The target was a bacterial Fido domain-containing protein, possibly just one domain of it.

Target sequence: MTGEVDTVLANMAYRDGLYDKVATAIRDIAGRHLFQDGNKRTAQAIAEQMMKSNGGAAAPAQIRNVVDQVGQGGLKTVEEISKALKTAN

The site was mostly helical, with hydrophobic side chains bordered by charged and polar ones and a loop alongside. The binder was an 88-residue minibinder that faced it mainly through helices 1 and 4.

Starting design: MKKSKSEKFEDAAEFIAEFFREIFKSDEALEIAKSKKADNPDYIEEAAKEFAKRYYEKFKDYPDDPPPPEVLFLPVYFGFKAAILFLR

Every structure and outcome below was predicted by computer, and none was measured in a lab. Each trial edited the best design so far, which I'll call the reference.

## Trial 1

With E14Y+F24Q+F73Y, binding was expected to decrease relative to the starting design. Binder E14 had formed a salt bridge with target R41, while binder F24 and F73 had rested against target Q49 and T2, respectively. Tyrosine cannot replace that negative charge, which was one plausible cost, but the variant could not be placed reliably, leaving its contacts unknown.

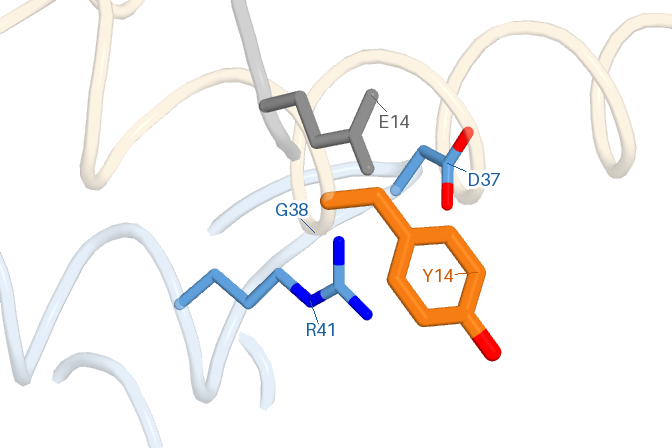
E14Y overlaid on the earlier pose near target D37, G38 and R41, with the old side chain gray, the new one orange and target residues blue. Here and below, any dashes link polar atoms that lie close in one sampled model; the text follows the consensus of the predictions, so the two can differ.

## Trial 2

In silico, the affinity of F9R+F20P+R21M was on par with the reference. Binder position 9 stayed against target D37, position 20 shifted from target A45 to F35 and T42, and M21 reached target I46 and Q49. Binder E10 gained a salt bridge to target R41, but binder F86 and L87 lost target M50. Gains and losses may have cancelled, and the edits were not kept.

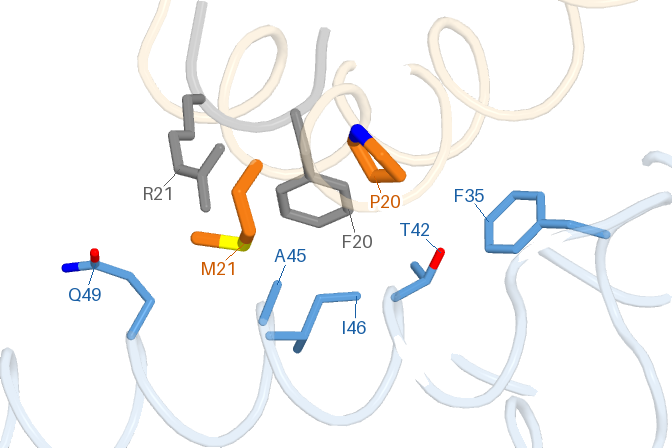
R21M and F20P near target F35, T42, A45, I46 and Q49, with the old binder overlaid on the new pose.

## Trial 3

Relative to the reference, A13G+F78L+L87N made the predicted interaction weaker. Binder F78 had occupied a hydrophobic patch formed by target V5, L9, I29, F35 and I46, and binder L87 had touched target M50. No dependable pose emerged. Leucine may have underfilled the patch, though glycine could also have loosened helix 1.

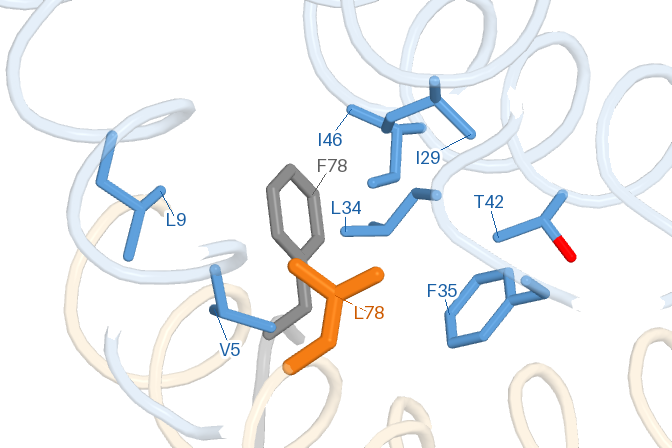
F78L among target V5, L9, I29, F35 and I46.

## Trial 4

The model said F9L+E10Q+F78I weakened the interface. Binder F9 had leaned on target D37, whereas binder E10 had no consistent partner. The new binding geometry was uncertain, but a short, branched isoleucine seemed unlikely to cover the same hydrophobic surface as the ring of binder F78.

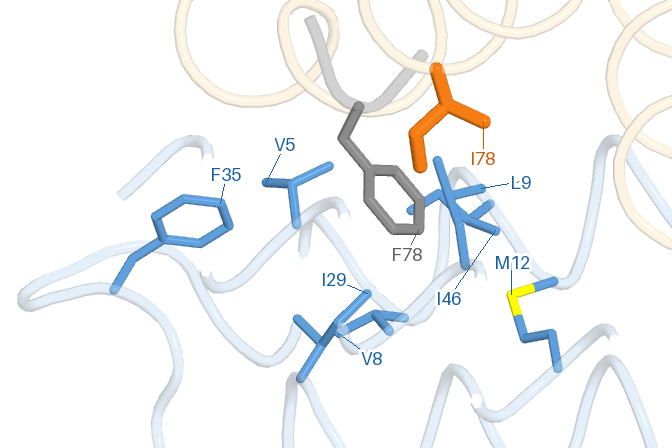
F78I beside target V5, L9, I29, F35 and I46.

## Trial 5

A17Q+P75V was expected to weaken binding. Binder P75, in helix 4, had touched target F35, while binder A17, in helix 1, had made no lasting contact. With no trustworthy pose for the variant, the contacts did not explain the decline.

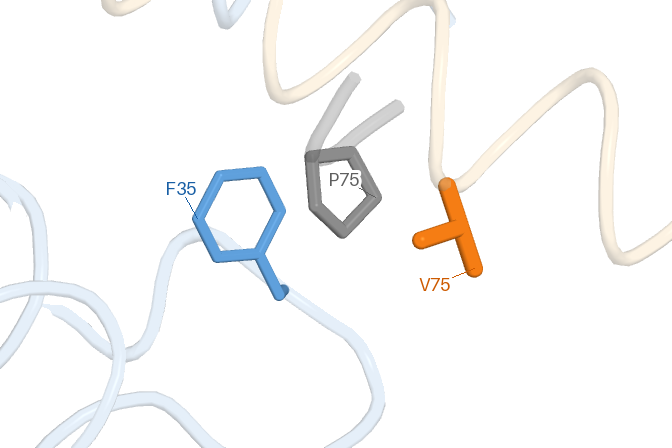
P75V overlaid on the earlier pose next to target F35.

## Trial 6

Introduced into this binder, I16Q+F20V+L74Q was a large improvement for predicted binding. Binder I16 had only grazed target D37, but Q16 hydrogen-bonded to that residue's backbone and to target T42. The smaller binder V20 kept target A45 and added I46. In helix 4, Q74 hydrogen-bonded to the backbone of target M1 while lying against V5 and F35.

Both glutamines plausibly helped by satisfying polar groups at the edge of the hydrophobic surface, which isoleucine and leucine side chains cannot do. No edit was tested alone, and all three were carried into the new reference.

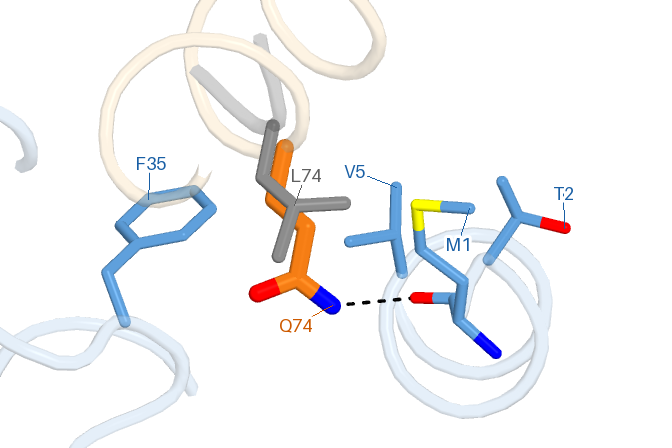
L74Q with target M1, T2, V5 and F35.

## Trial 7

With A17Q+Q74M, binding was expected to fall far below the reference. Binder position 17 touched target R41 before and after. Binder M74 lay against target M1, T2, V5 and F35 but lacked the backbone hydrogen bond. That loss may have mattered, although A17Q, present in both this variant and trial 5, was also a suspect.

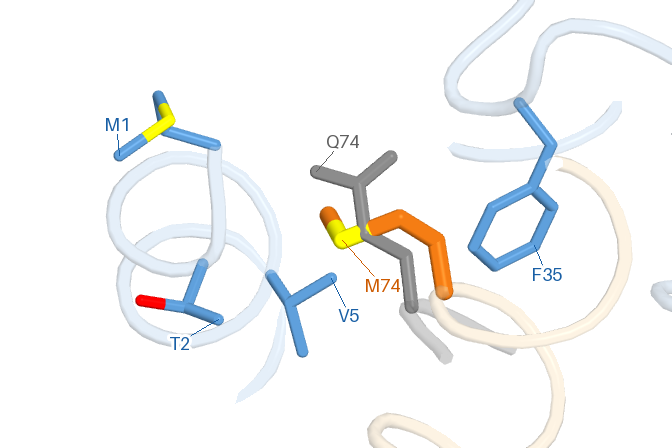
Q74M with target M1, T2, V5 and F35.

## Trial 8

The computed affinity of F78I+K81N declined sharply. Binder F78 had been surrounded by hydrophobic target residues, now including V8, M12 and L34. Binder K81 had paired with target D6 and rested on L9. The variant had no reliable placement, but shortening both side chains probably sacrificed packing and a salt bridge together.

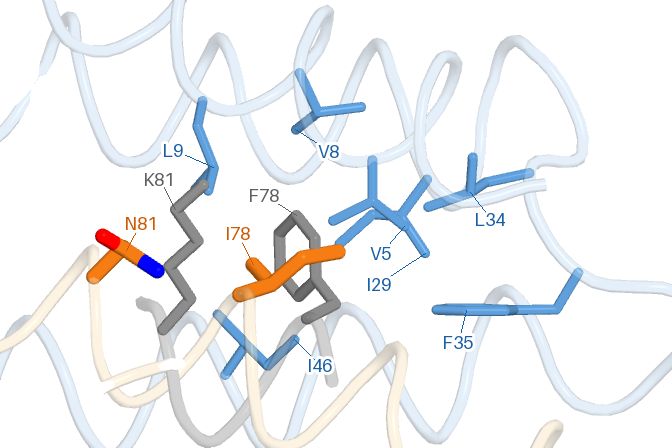
F78I and K81N near target V5, V8, L9, F35 and I46.

## Trial 9

Relative to the reference, F9R+A13Q+R21I made the modelled interaction much weaker. Target D37 gained a salt bridge from binder R9 and a hydrogen bond from binder Q13. However, binder I21 gave up arginine's salt bridge to target E48, and binder F24 lost target I46 and M50. The new polar bonds apparently could not compensate, perhaps because water competes well for exposed groups.

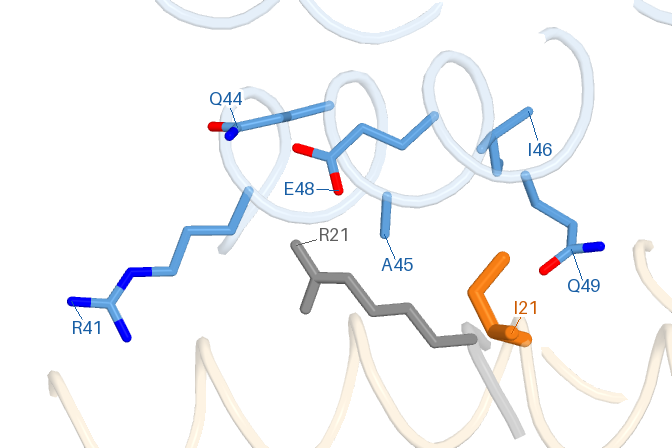
R21I facing target A45, I46, E48 and Q49.

## Trial 10

According to the model, A13N+F78V greatly weakened the interface. Binder A13 had sat against target R41, and binder F78 had spanned the hydrophobic patch. The new pose was too uncertain to read. Valine offers much less surface than phenylalanine, and both replacements tend to suit helices less well, so either could have contributed.

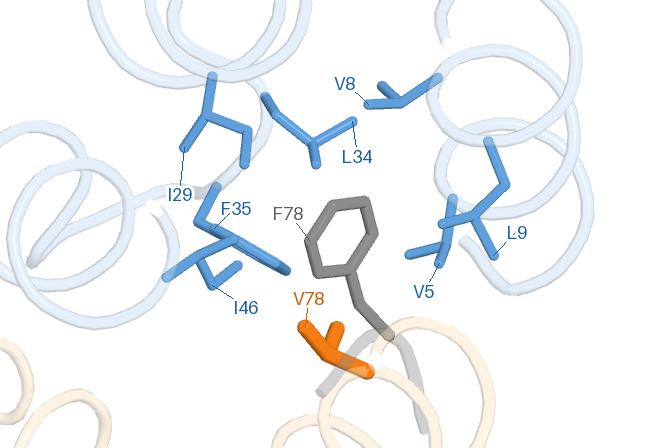
F78V among target V5, L9, I29, F35 and I46.

## Trial 11

E70K+P75L was expected to improve binding, and it became the reference. Binder L75 kept proline's contact with target F35, while position 70 had no stable partner in either form. Elsewhere in helix 4, V71, F78 and L85 picked up target F35, M50 and M12, respectively, although binder R21 lost its bridge to target E48. Replacing proline may have let the helix settle better, but an effect of the charge reversal could not be excluded.

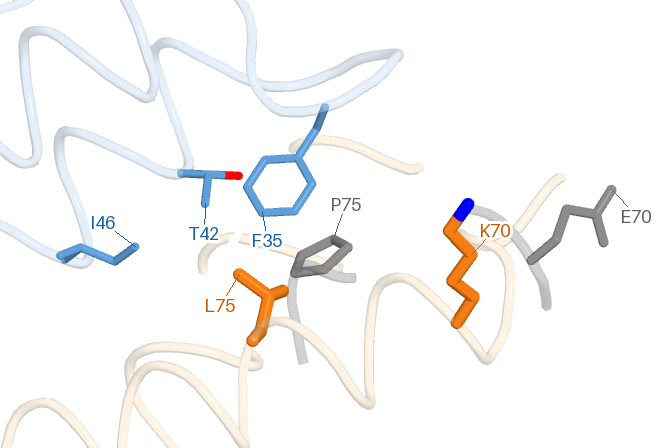
P75L and E70K, shown with target F35, T42 and I46.

## Trial 12

Introduced into that design, Q74L+F78L was a setback for predicted binding. Binder L74 touched target T2, V5 and F35 but lost the hydrogen bond to the M1 backbone. Binder L78 retained target V5 and L9 while losing M12, I46 and M50. Extra nonpolar contact at the rim seemed a poor trade for a hydrogen bond and the ring's reach.

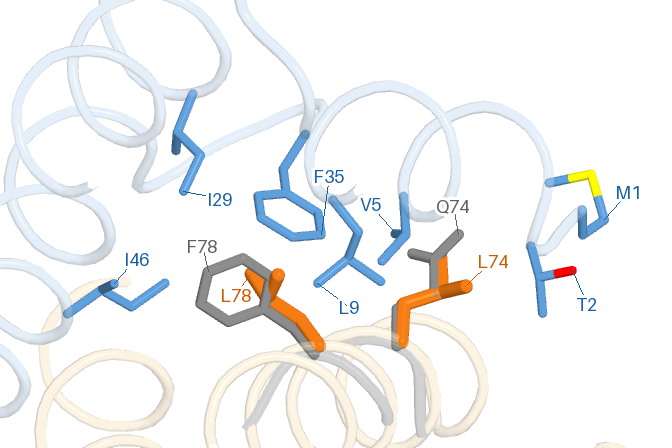
F78L and Q74L near target M1, V5, L9, F35 and I46.

## Trial 13

With E14D+F24M+A82I, binding was expected to increase over the reference. Binder A82 had scarcely reached target L9, whereas I82 pressed against L9, M12 and I46, suggesting that it filled spare hydrophobic space. Binder D14 preserved the salt bridge to target R41, and binder M24 kept target Q49 while exchanging M50 for I46. The bridge between binder R21 and target E48 also returned. All three edits were carried forward, their separate contributions unresolved.

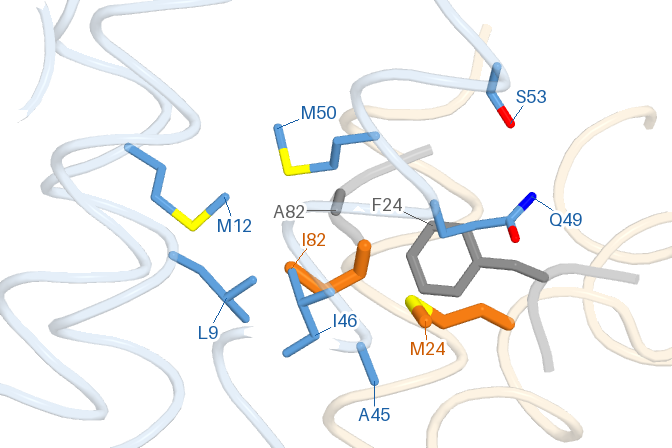
F24M and A82I with target L9, M12, I46, Q49 and M50.

## Trial 14

In silico, the affinity of D14Q+A17T+F78L fell below the reference. Binder T17 added a hydrogen bond to target T42, but neutral Q14 only brushed target R41. Binder L78 held target V5, F35 and I46 and lost V8, L9, I29 and L34. The missing charge pair and thinner packing probably outweighed the new bond.

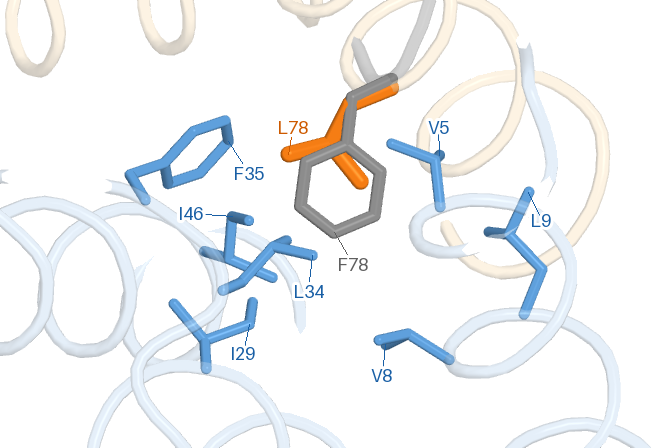
F78L among target V5, V8, L9, I29, L34, F35 and I46.

## Trial 15

Compared with the reference, A13T+Q16W+R88S made the predicted interaction far weaker. Binder W16 still hydrogen-bonded to target T42 but lost both the bond to the D37 backbone and the contact with F35. Binder T13 stayed against target R41, and binder position 88 remained peripheral. The clearest change was thus at position 16, where a bulky indole apparently could not replace an amide able to both donate and accept hydrogen bonds.

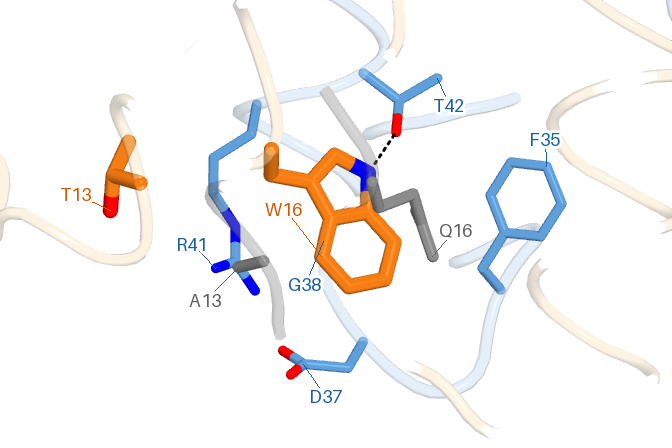
Q16W and A13T beside target F35, D37, G38, R41 and T42.

## Trial 16

A13Q+Q16Y+K70D was expected to reduce binding. Binder Y16 lay against target F35, D37 and G38 but made neither of glutamine's hydrogen bonds. Binder Q13 added target G38, while binder D70 lost a marginal contact with target M1. This again suggested that polar bonding mattered more than bulk at position 16, without isolating that edit.

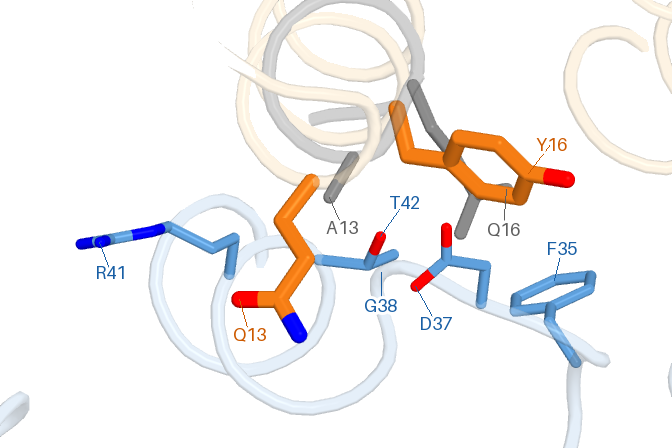
Q16Y and A13Q beside target F35, D37, G38, R41 and T42.

## Trial 17

Introduced into the reference, R21I+F78W+F86L was a major setback for computed binding. Binder R21 had paired with target E48, binder F78 had filled the hydrophobic patch, and binder F86 had contacted target M12, A13, K21 and M50. No convincing pose was found. Tryptophan may have been too large, but the lost charge and smaller L86 were also plausible causes.

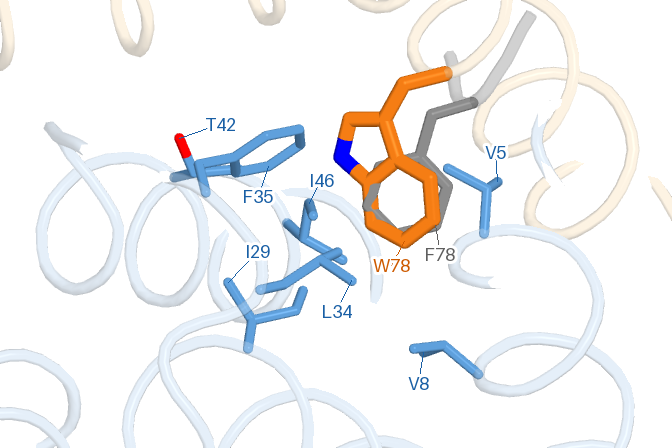
F78W among target V5, V8, I29, F35 and I46.

## The resulting design

The best design came from trial 13, with predicted binding far better than at the start. It carried E14D+I16Q+F20V+F24M+E70K+L74Q+P75L+A82I, and its interface was modelled with confidence.

Final sequence: MKKSKSEKFEDAADFQAEFVREIMKSDEALEIAKSKKADNPDYIEEAAKEFAKRYYEKFKDYPDDPPPPKVLFQLVYFGFKIAILFLR

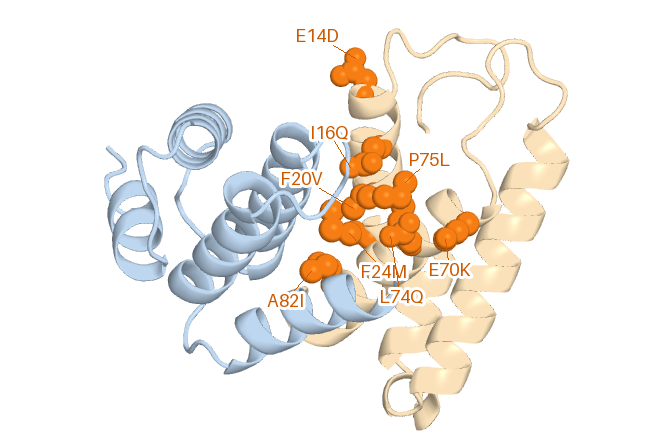
The whole final complex, with the target pale blue, the binder pale orange and side chains that differ from the start as orange spheres.

The predictions favored a broad hydrophobic face on binder helix 4. Phenylalanine at 78 covered the patch around target V5, L9, I29, F35 and I46, supported by aliphatic binder residues L75 and I82 and aromatic Y77 and F86. Binder Y77 also hydrogen-bonded to target D6. Glutamine at binder position 74 belonged to the favored designs, although its hydrogen bond was not among the final contacts.

On helix 1, they favored glutamine at 16 for the target's D37 backbone and T42, an acid at 14 for target R41, and arginine at 21 for target E48. Moderately sized hydrophobic residues at binder positions 20 and 24 met target I46, and alanines at 13 and 17 sat against target R41.

Since edits always came in groups, the things to avoid were inferred from patterns. Predicted binding fell in every variant that replaced binder F78, whether with a smaller or a larger residue, put an aromatic ring at 16, removed the negative charge at 14, or replaced either of those alanines.